# Minibinder design against a Clostridium beijerinckii 3D domain-containing protein

Target sequence: MTKKKEAEEKEQEKSVTPEWKDFILTFYTSLDSENSSAGPVTCQNKPLTPGGVANNVIPLNTQIYLDGYGQVTVNDKGSDKYFGVDNRLDVFVQREPGEDDHDYFRRVNSYGVQRVRGYIVK

Starting binder: GEEFFDEDYPYSVAVTPDGVAVYAEDEEEAEDLADQFEELREKNGGNLSFELNAKTVDELADKLLDVMEELRRRGYKLPKRFRFERYPQ

Backbone model:
């Protein structure tokens, strides 16, 4: 009974494990100057919202868990040079209340390139 | 006088119809900016000219934003996302 019970528990623990991988994060703003003629919208012409990220090869609407950031959703596209690989994400950062354009741009750019662990949520 | 980049300005961006030159203390930051301005220059058929100088990275960020706003006002073709990516050491 004890050995059989332990084997059954091991089988149940074997069910689903996420595939952790390294992601490279950069960060972008909703500033009009950066979003040119289309305005501050995603590639599907929807508002930029917290929790959205840009990537050109991961399917749109894919959810990704990022350690330290929580769950994000691929809802945008960026430059093929940087985001044409499956481990680089451009994270939208919302403006803070009362933050002017220069403070917003400086704050978000100061986050810099970051490396985090994460996995595709299924 | 004769000046490629002023030593009092550790950050410089020069865009002409023929090319782009960027100087910054971090080489990766300089390369990323140069790539983006080269793309911007090509999108506009080389019809783009300006120069920026800055003493700090914060001043550079402010001037980068200002020039992008001016180019948008003038109807230039802009990239969907312009960025000044920082490479912390």
């Amino acid at each position: 009974m004890t050995k059989k019970k332990e084997a059954e528990e091991k089988e149940q623990e074997k069910s689903v494990t996420p595939e952790w991988k390294d992601f490279i994060l950069t960060f972008y703003t909703s500033l009009d100057s950066e979003n040119s003629s289309a305005g501050p919208v995603t590639c599907q012409n929807k508002p930029l919202t917290p929790g959205g990220v840009a990537n050109n090869v991961i399917p749109l609407n894919t959810q990704i868990y990022l350690d330290g950031y929580g769950q994000v959703t691929v809802n945008d596209k960026g430059s093929d040079k940087y985001f044409g690989v499956d481990n680089r994400l451009d994270v939208f950062v919302q403006r803070e209340p009362g933050e002017d354009d220069h403070d917003y741009f400086r704050r978000v750019n100061s986050y810099g390139v970051q490396r985090v662990r994460g996995y595709i949520v299924k | 006088g004769e000046e490629f980049f002023d030593e009092d300005y550790p950050y410089s961006v020069a865009v002409t119809p023929d090319g782009v030159a960027v100087y910054a203390e971090d080489e990766e930051e300089a390369e990323d900016l140069a790539d983006q301005f080269e793309e911007l220059r090509e999108k506009n058929g080389g019809n783009l000219s300006f120069e920026l100088n800055a003493k700090t990275v914060d001043e550079l960020a402010d001037k980068l934003l200002d020039v992008m706003e001016e180019l948008r006002r003038r109807g230039y073709k802009l990239p969907k996302r312009f960025r000044f990516e920082r490479y912390p050491q």

All structures and effects on binding described here come from computation, not experiment.

Round 1. Arg81Gly replaces a binder loop arginine that packs on target Tyr28, hydrogen-bonds to Asn35 and forms a salt bridge with Asp76. The variant is predicted to bind far less strongly than the starting design. It has no reliable pose, probably because glycine removes an anchoring side chain and loosens the loop.

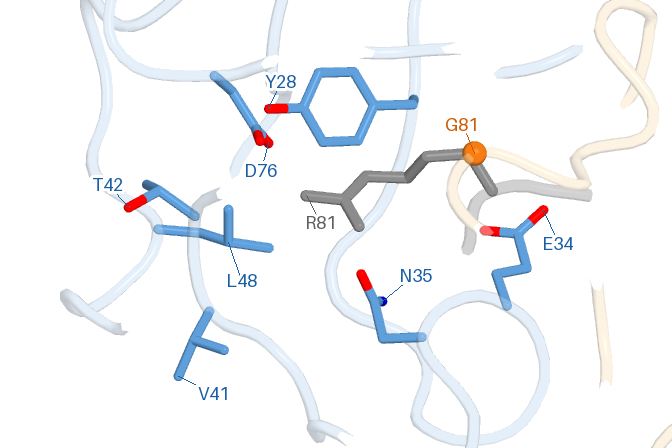
Arg81Gly superposed near target Tyr28, Asn35 and Asp76, with the old side chain gray, the new one orange and target residues blue. These views use one predicted model apiece and draw its polar contacts as dashes; the text counts only contacts that most of the models share.

Round 2. Ala61Leu changes a residue in the binder's second helix that rests on target Phe105. Were the binder to take it on, the expected result would be essentially no change in binding. Leucine also reaches target Arg106 and Asn109, but binder Arg83 and Arg86 lose contacts, which may cancel the gain. The starting design stays.

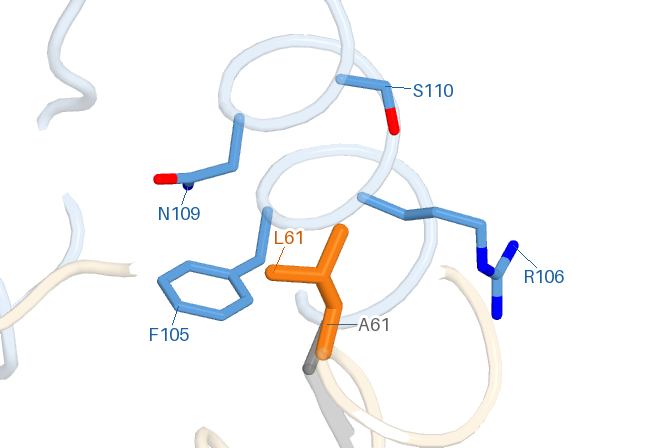
Ala61Leu beside target Phe105, Arg106 and Asn109.

Round 3. Arg81Tyr returns to the arginine that meets target Tyr28, Asn35 and Asp76. This variant is about the same as the starting design in predicted binding, and is not kept. Tyrosine packs on target Tyr82 and Phe83 and hydrogen-bonds to Arg88, so a large aromatic residue can apparently compensate through different partners.

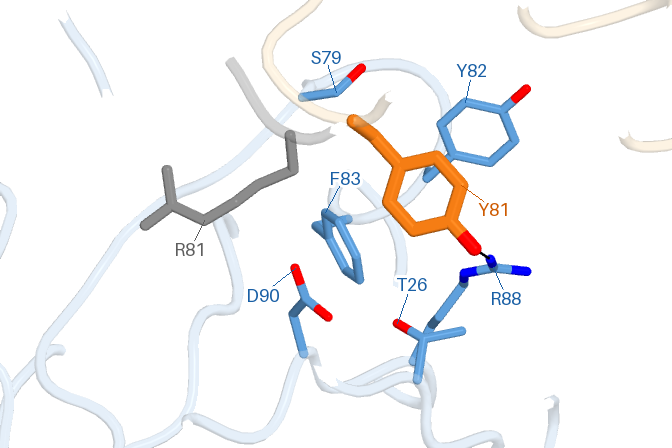
Arg81Tyr superposed near target Tyr82, Phe83 and Arg88.

Round 4. Leu65Tyr/Arg81Ile changes the same arginine and a second-helix leucine nestled among target Leu31, Asp101, His102 and Phe105. The variant behaves in the model as a severely compromised binder. No dependable pose emerges. Tyrosine may crowd the leucine's site, and isoleucine cannot make arginine's polar bonds, but the two effects cannot be separated.

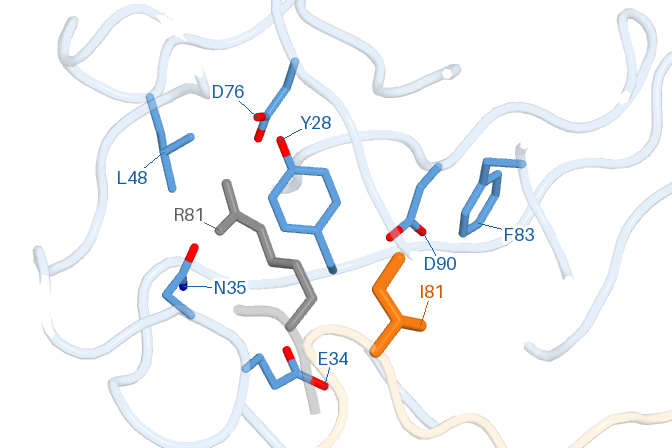
Arg81Ile near target Tyr28, Asn35 and Asp76.

Round 5. Arg81Tyr/Phe84Asp pairs the tyrosine from round 3 with replacement of a loop phenylalanine that lies against target Phe105. The pair is predicted to be highly detrimental to binding. The model cannot place the binder with confidence. Since Arg81Tyr alone is neutral, suspicion falls on Phe84Asp, which puts a charge where aromatic rings met.

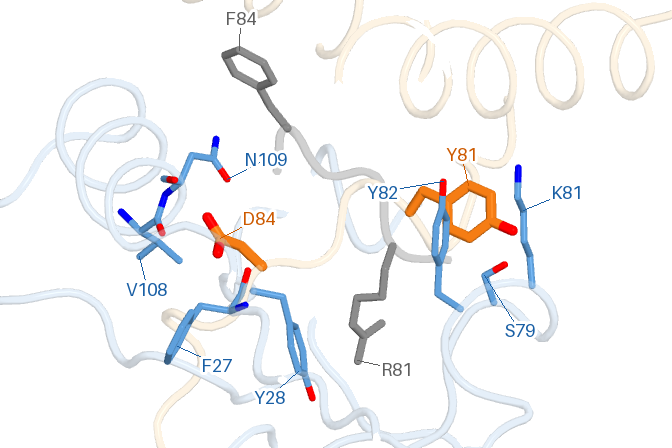
Arg81Tyr/Phe84Asp superposed near target Tyr28, Tyr82 and Asn109.

Round 6. Glu85Gln alters a loop residue that packs on target Thr26. The variant is predicted to bind more strongly and becomes the best design so far. Glutamine keeps that contact, while binder Arg72 gains a salt bridge to target Asp32, and binder Arg81 and Arg83 gain hydrogen bonds to the target backbone. Shedding a negative charge may help the loop settle on this partly acidic surface.

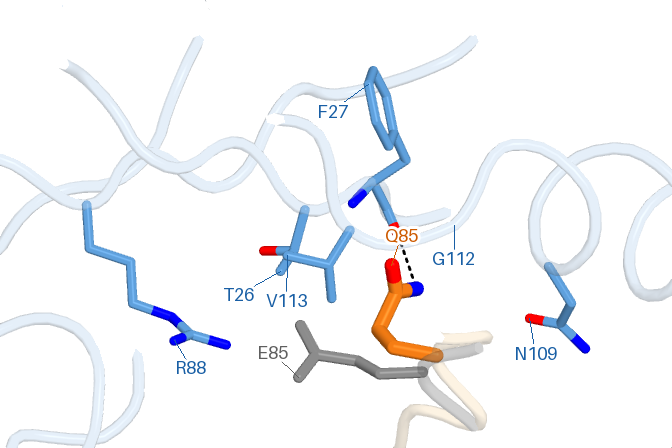
Glu85Gln beside target Thr26, Phe27 and Asn109.

Round 7. Glu69Phe/Phe84Asn replaces a second-helix glutamate close to the like-charged target Asp101, and the phenylalanine now touching target Phe105 and Asn109. With both, the predicted result is a large loss of binding. The pose is unreliable. As in round 5, a small polar residue at 84 may cost important packing, though Phe69 could also be responsible.

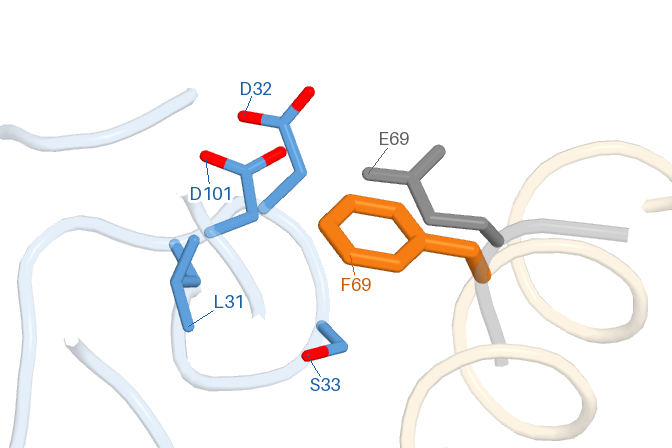
Glu69Phe near target Leu31, Asp32 and Asp101.

Round 8. Asp62Gln/Met68Asn changes two second-helix residues: the aspartate packs on target His102 and pairs with Arg106, while the methionine only grazes Ser33. The variant is a much weaker predicted binder than the best design so far. No convincing complex forms. Either the missing salt bridge or asparagine's poor fit in a helix could contribute.

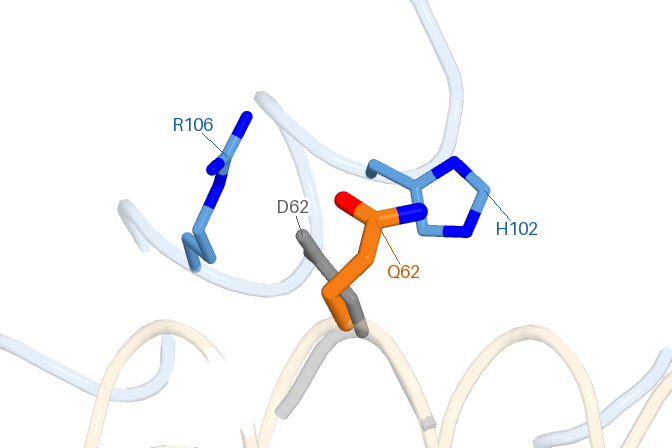
Asp62Gln superposed beside target His102 and Arg106.

Round 9. Asp32Leu/Arg83Asp replaces a first-helix aspartate hydrogen-bonded to target Tyr82, and a loop arginine bonded to target Thr26, Asp90 and the Phe27 backbone. The variant behaves as a poorer binder in the prediction. Leucine still packs on Tyr82, but the new aspartate sits near target Glu34 and Asp90. Repulsion is a plausible cause, alongside the lost hydrogen bonds.

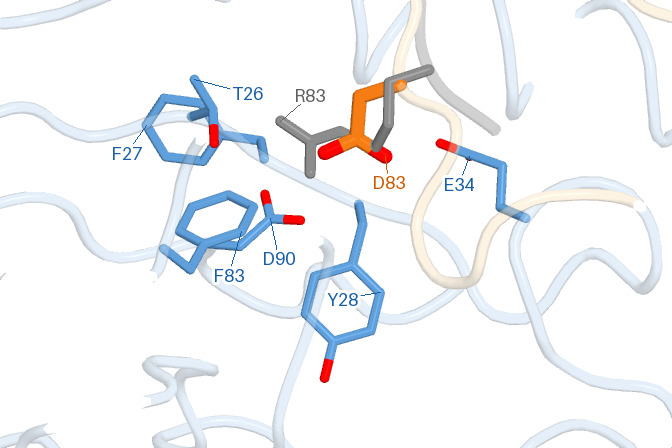
Arg83Asp near target Thr26, Glu34 and Asp90.

Round 10. Glu69Pro/Arg81Lys changes the glutamate near target Asp101 and the arginine that engages target Tyr28, Asn35, Asp76 and the backbone of Val41 and Lys77. Relative to the best design so far, the pair is likely detrimental to binding in the model. Lysine keeps only the Asp76 salt bridge, and proline makes no lasting contact. Lysine's narrower bonding capacity or a proline-distorted helix could explain the loss.

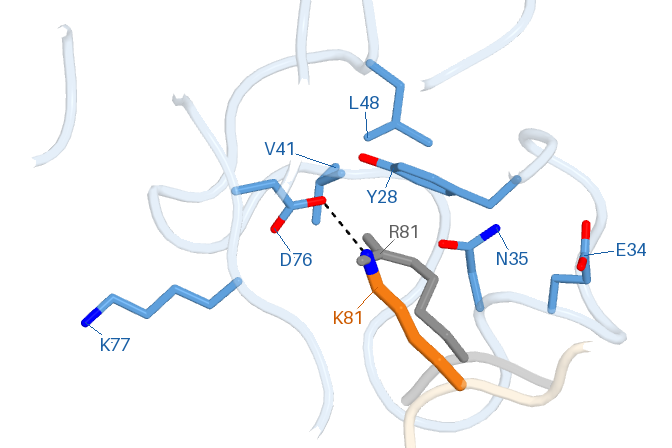
Arg81Lys near target Tyr28, Asn35 and Asp76.

Round 11. Asp66Tyr replaces a second-helix aspartate that hydrogen-bonds to target His102. The variant is computed to bind less strongly than the best design so far. Tyrosine finds no stable partner, and binder Leu65 slips off target Leu31. A short hydrogen-bond acceptor seems to suit the histidine better than a bulky ring.

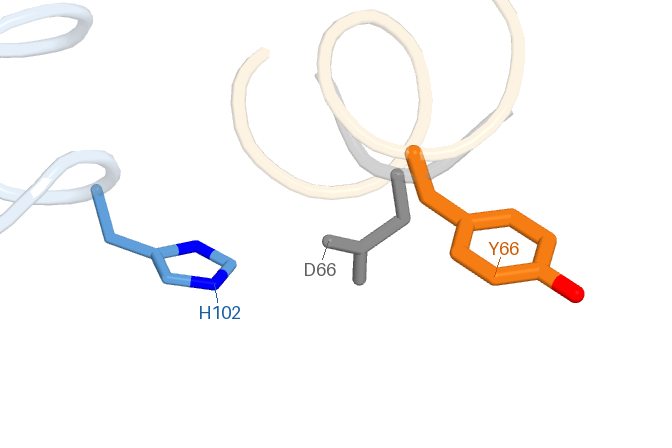
Asp66Tyr beside target His102.

Round 12. Arg72Lys/Arg83Gln replaces the second-helix arginine paired with target Asp32 and the loop arginine bonded to target Thr26, Phe27 and Asp90. Taking on both gives a predicted improvement in binding, and they are carried forward. Lysine hydrogen-bonds to the backbone of target Asp32 and Ser36, while glutamine bonds to Asp90 and the Phe27 backbone. Hydrogen bonds apparently suffice in place of these salt bridges, though neither replacement can be credited separately.

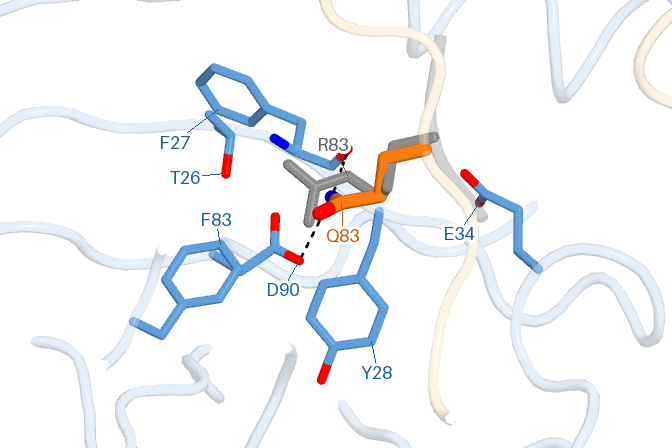
Arg83Gln near target Thr26, Phe27 and Asp90.

Round 13. Asp66Tyr is tried on the updated binder, where the aspartate still bonds to target His102. The variant is a weaker predicted binder than the best design so far. Again tyrosine lacks a steady contact and binder Leu65 loses target Leu31. Binder Asp62 picks up a hydrogen bond to His102, which apparently does not compensate.

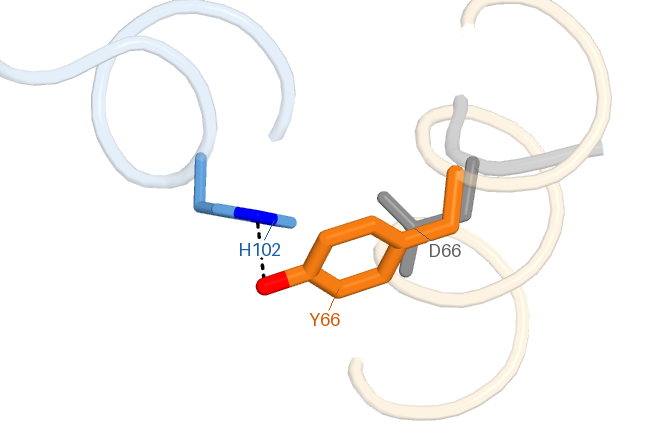
Asp66Tyr with target His102.

Round 14. Lys72Thr/Lys80Asn changes the lysine bonded to the backbone of target Asp32 and Ser36, and a loop lysine lying on target Lys77 and Gly78. The modelled variant behaves as a compromised binder. Both new residues only brush the target, and binder Phe82 loses its backbone hydrogen bond to target Glu34. The shorter side chains probably lack the necessary reach.

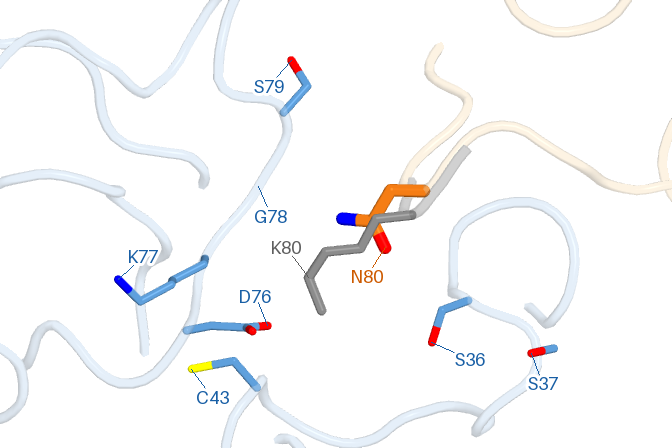
Lys80Asn near target Ser36, Lys77 and Gly78.

Round 15. Ala61Leu/Arg86Glu changes the alanine on target Phe105 and a loop arginine that packs on target Asn109 and shares a backbone hydrogen bond with Val113. The pair is predicted to benefit binding and gives the new best design so far. Leucine spans target Phe105, Arg106 and Asn109, and glutamate keeps the backbone bond. The pose shifts, trading several hydrogen bonds for new links, including binder Arg81 to target Asp90 and the binder Phe84 backbone to target Asn109. Ala61Leu alone was neutral in an earlier design, so the gain may depend on Glu86 or on the combined changes.

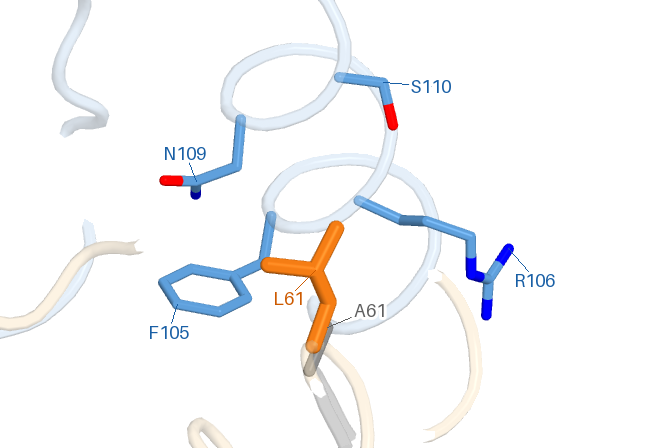
Ala61Leu among target Phe105, Arg106 and Asn109.

Round 16. Asp58Ala/Pro79Gly replaces a second-helix aspartate resting on target Arg106 and a loop proline that skims target Glu34. Predicted binding is far weaker than for the best design so far. Both new residues make only marginal contact, and binder Tyr87 loses its hydrogen bond to target Arg88. Removing an acid beside arginine or making the loop more flexible may be responsible.

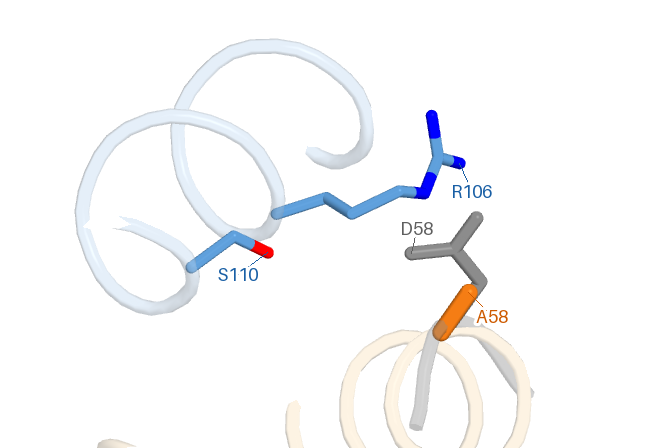
Asp58Ala near target Arg106 and Ser110.

Round 17. Tyr87Trp changes a loop tyrosine that hydrogen-bonds to target Arg88 and packs on Val113. Were the binder to adopt it, the expected result would be a large loss of binding. Tryptophan holds no steady contact, the pose moves, and binder Phe84 and Gln85 lose their bonds to target Asn109. The larger ring, lacking tyrosine's hydroxyl, probably cannot secure this end of the loop.

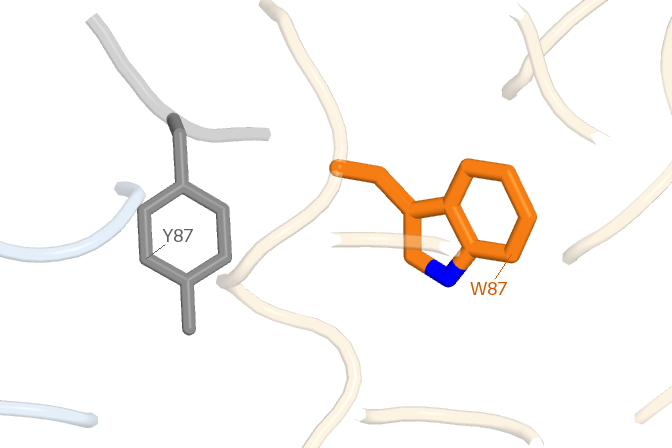
Tyr87Trp with the old binder superposed on the new pose and no target residue near enough to draw.

The best design overall comes from round 15 and carries Ala61Leu/Arg72Lys/Arg83Gln/Glu85Gln/Arg86Glu. It is predicted to bind far better than the starting design, with a confidently modelled interface.

Final binder: GEEFFDEDYPYSVAVTPDGVAVYAEDEEEAEDLADQFEELREKNGGNLSFELNAKTVDELLDKLLDVMEELKRRGYKLPKRFQFQEYPQ

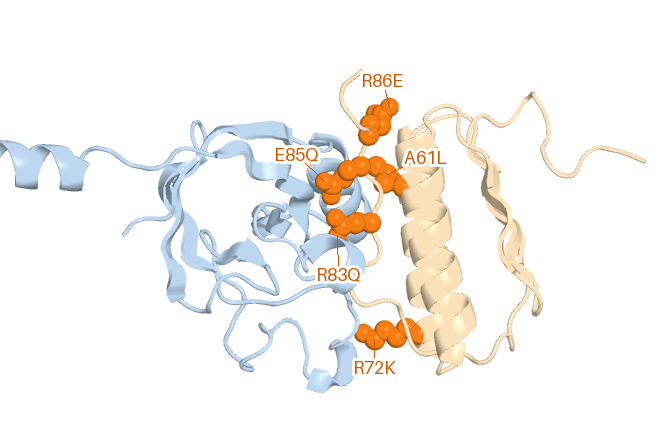
The final complex, with the target pale blue, the binder pale orange and the changed side chains as orange spheres.

The predictions favor a binder that lays a helix against target His102, Phe105 and Arg106. Leucines at binder positions 61, 64 and 65 cover Phe105, flanked by aspartates at 58, 62 and 66 that meet the arginine and histidine. On the first helix, binder Asp32 and Asp35 hold target Tyr82, with Asp35 also pairing with Lys81.

In the binder's loop, the predictions favor arginine at 81 for target Tyr28, Asp76 and Asp90, although tyrosine is tolerated. They also favor neutral glutamine at 85, retained phenylalanine at 84, a backbone bond from 86 to target Val113, and tyrosine at 87. Lys72 and Gln83 help as a pair, though neither is a firm contact in the final pose.

The clearest things to avoid are glycine at 81, tyrosine at 66 and tryptophan at 87. Paired replacements also argue, less directly, against small polar residues at 84, an acid at 83, shorter side chains at 72 and 80, and giving up Asp58, Asp62, Leu65 or Pro79.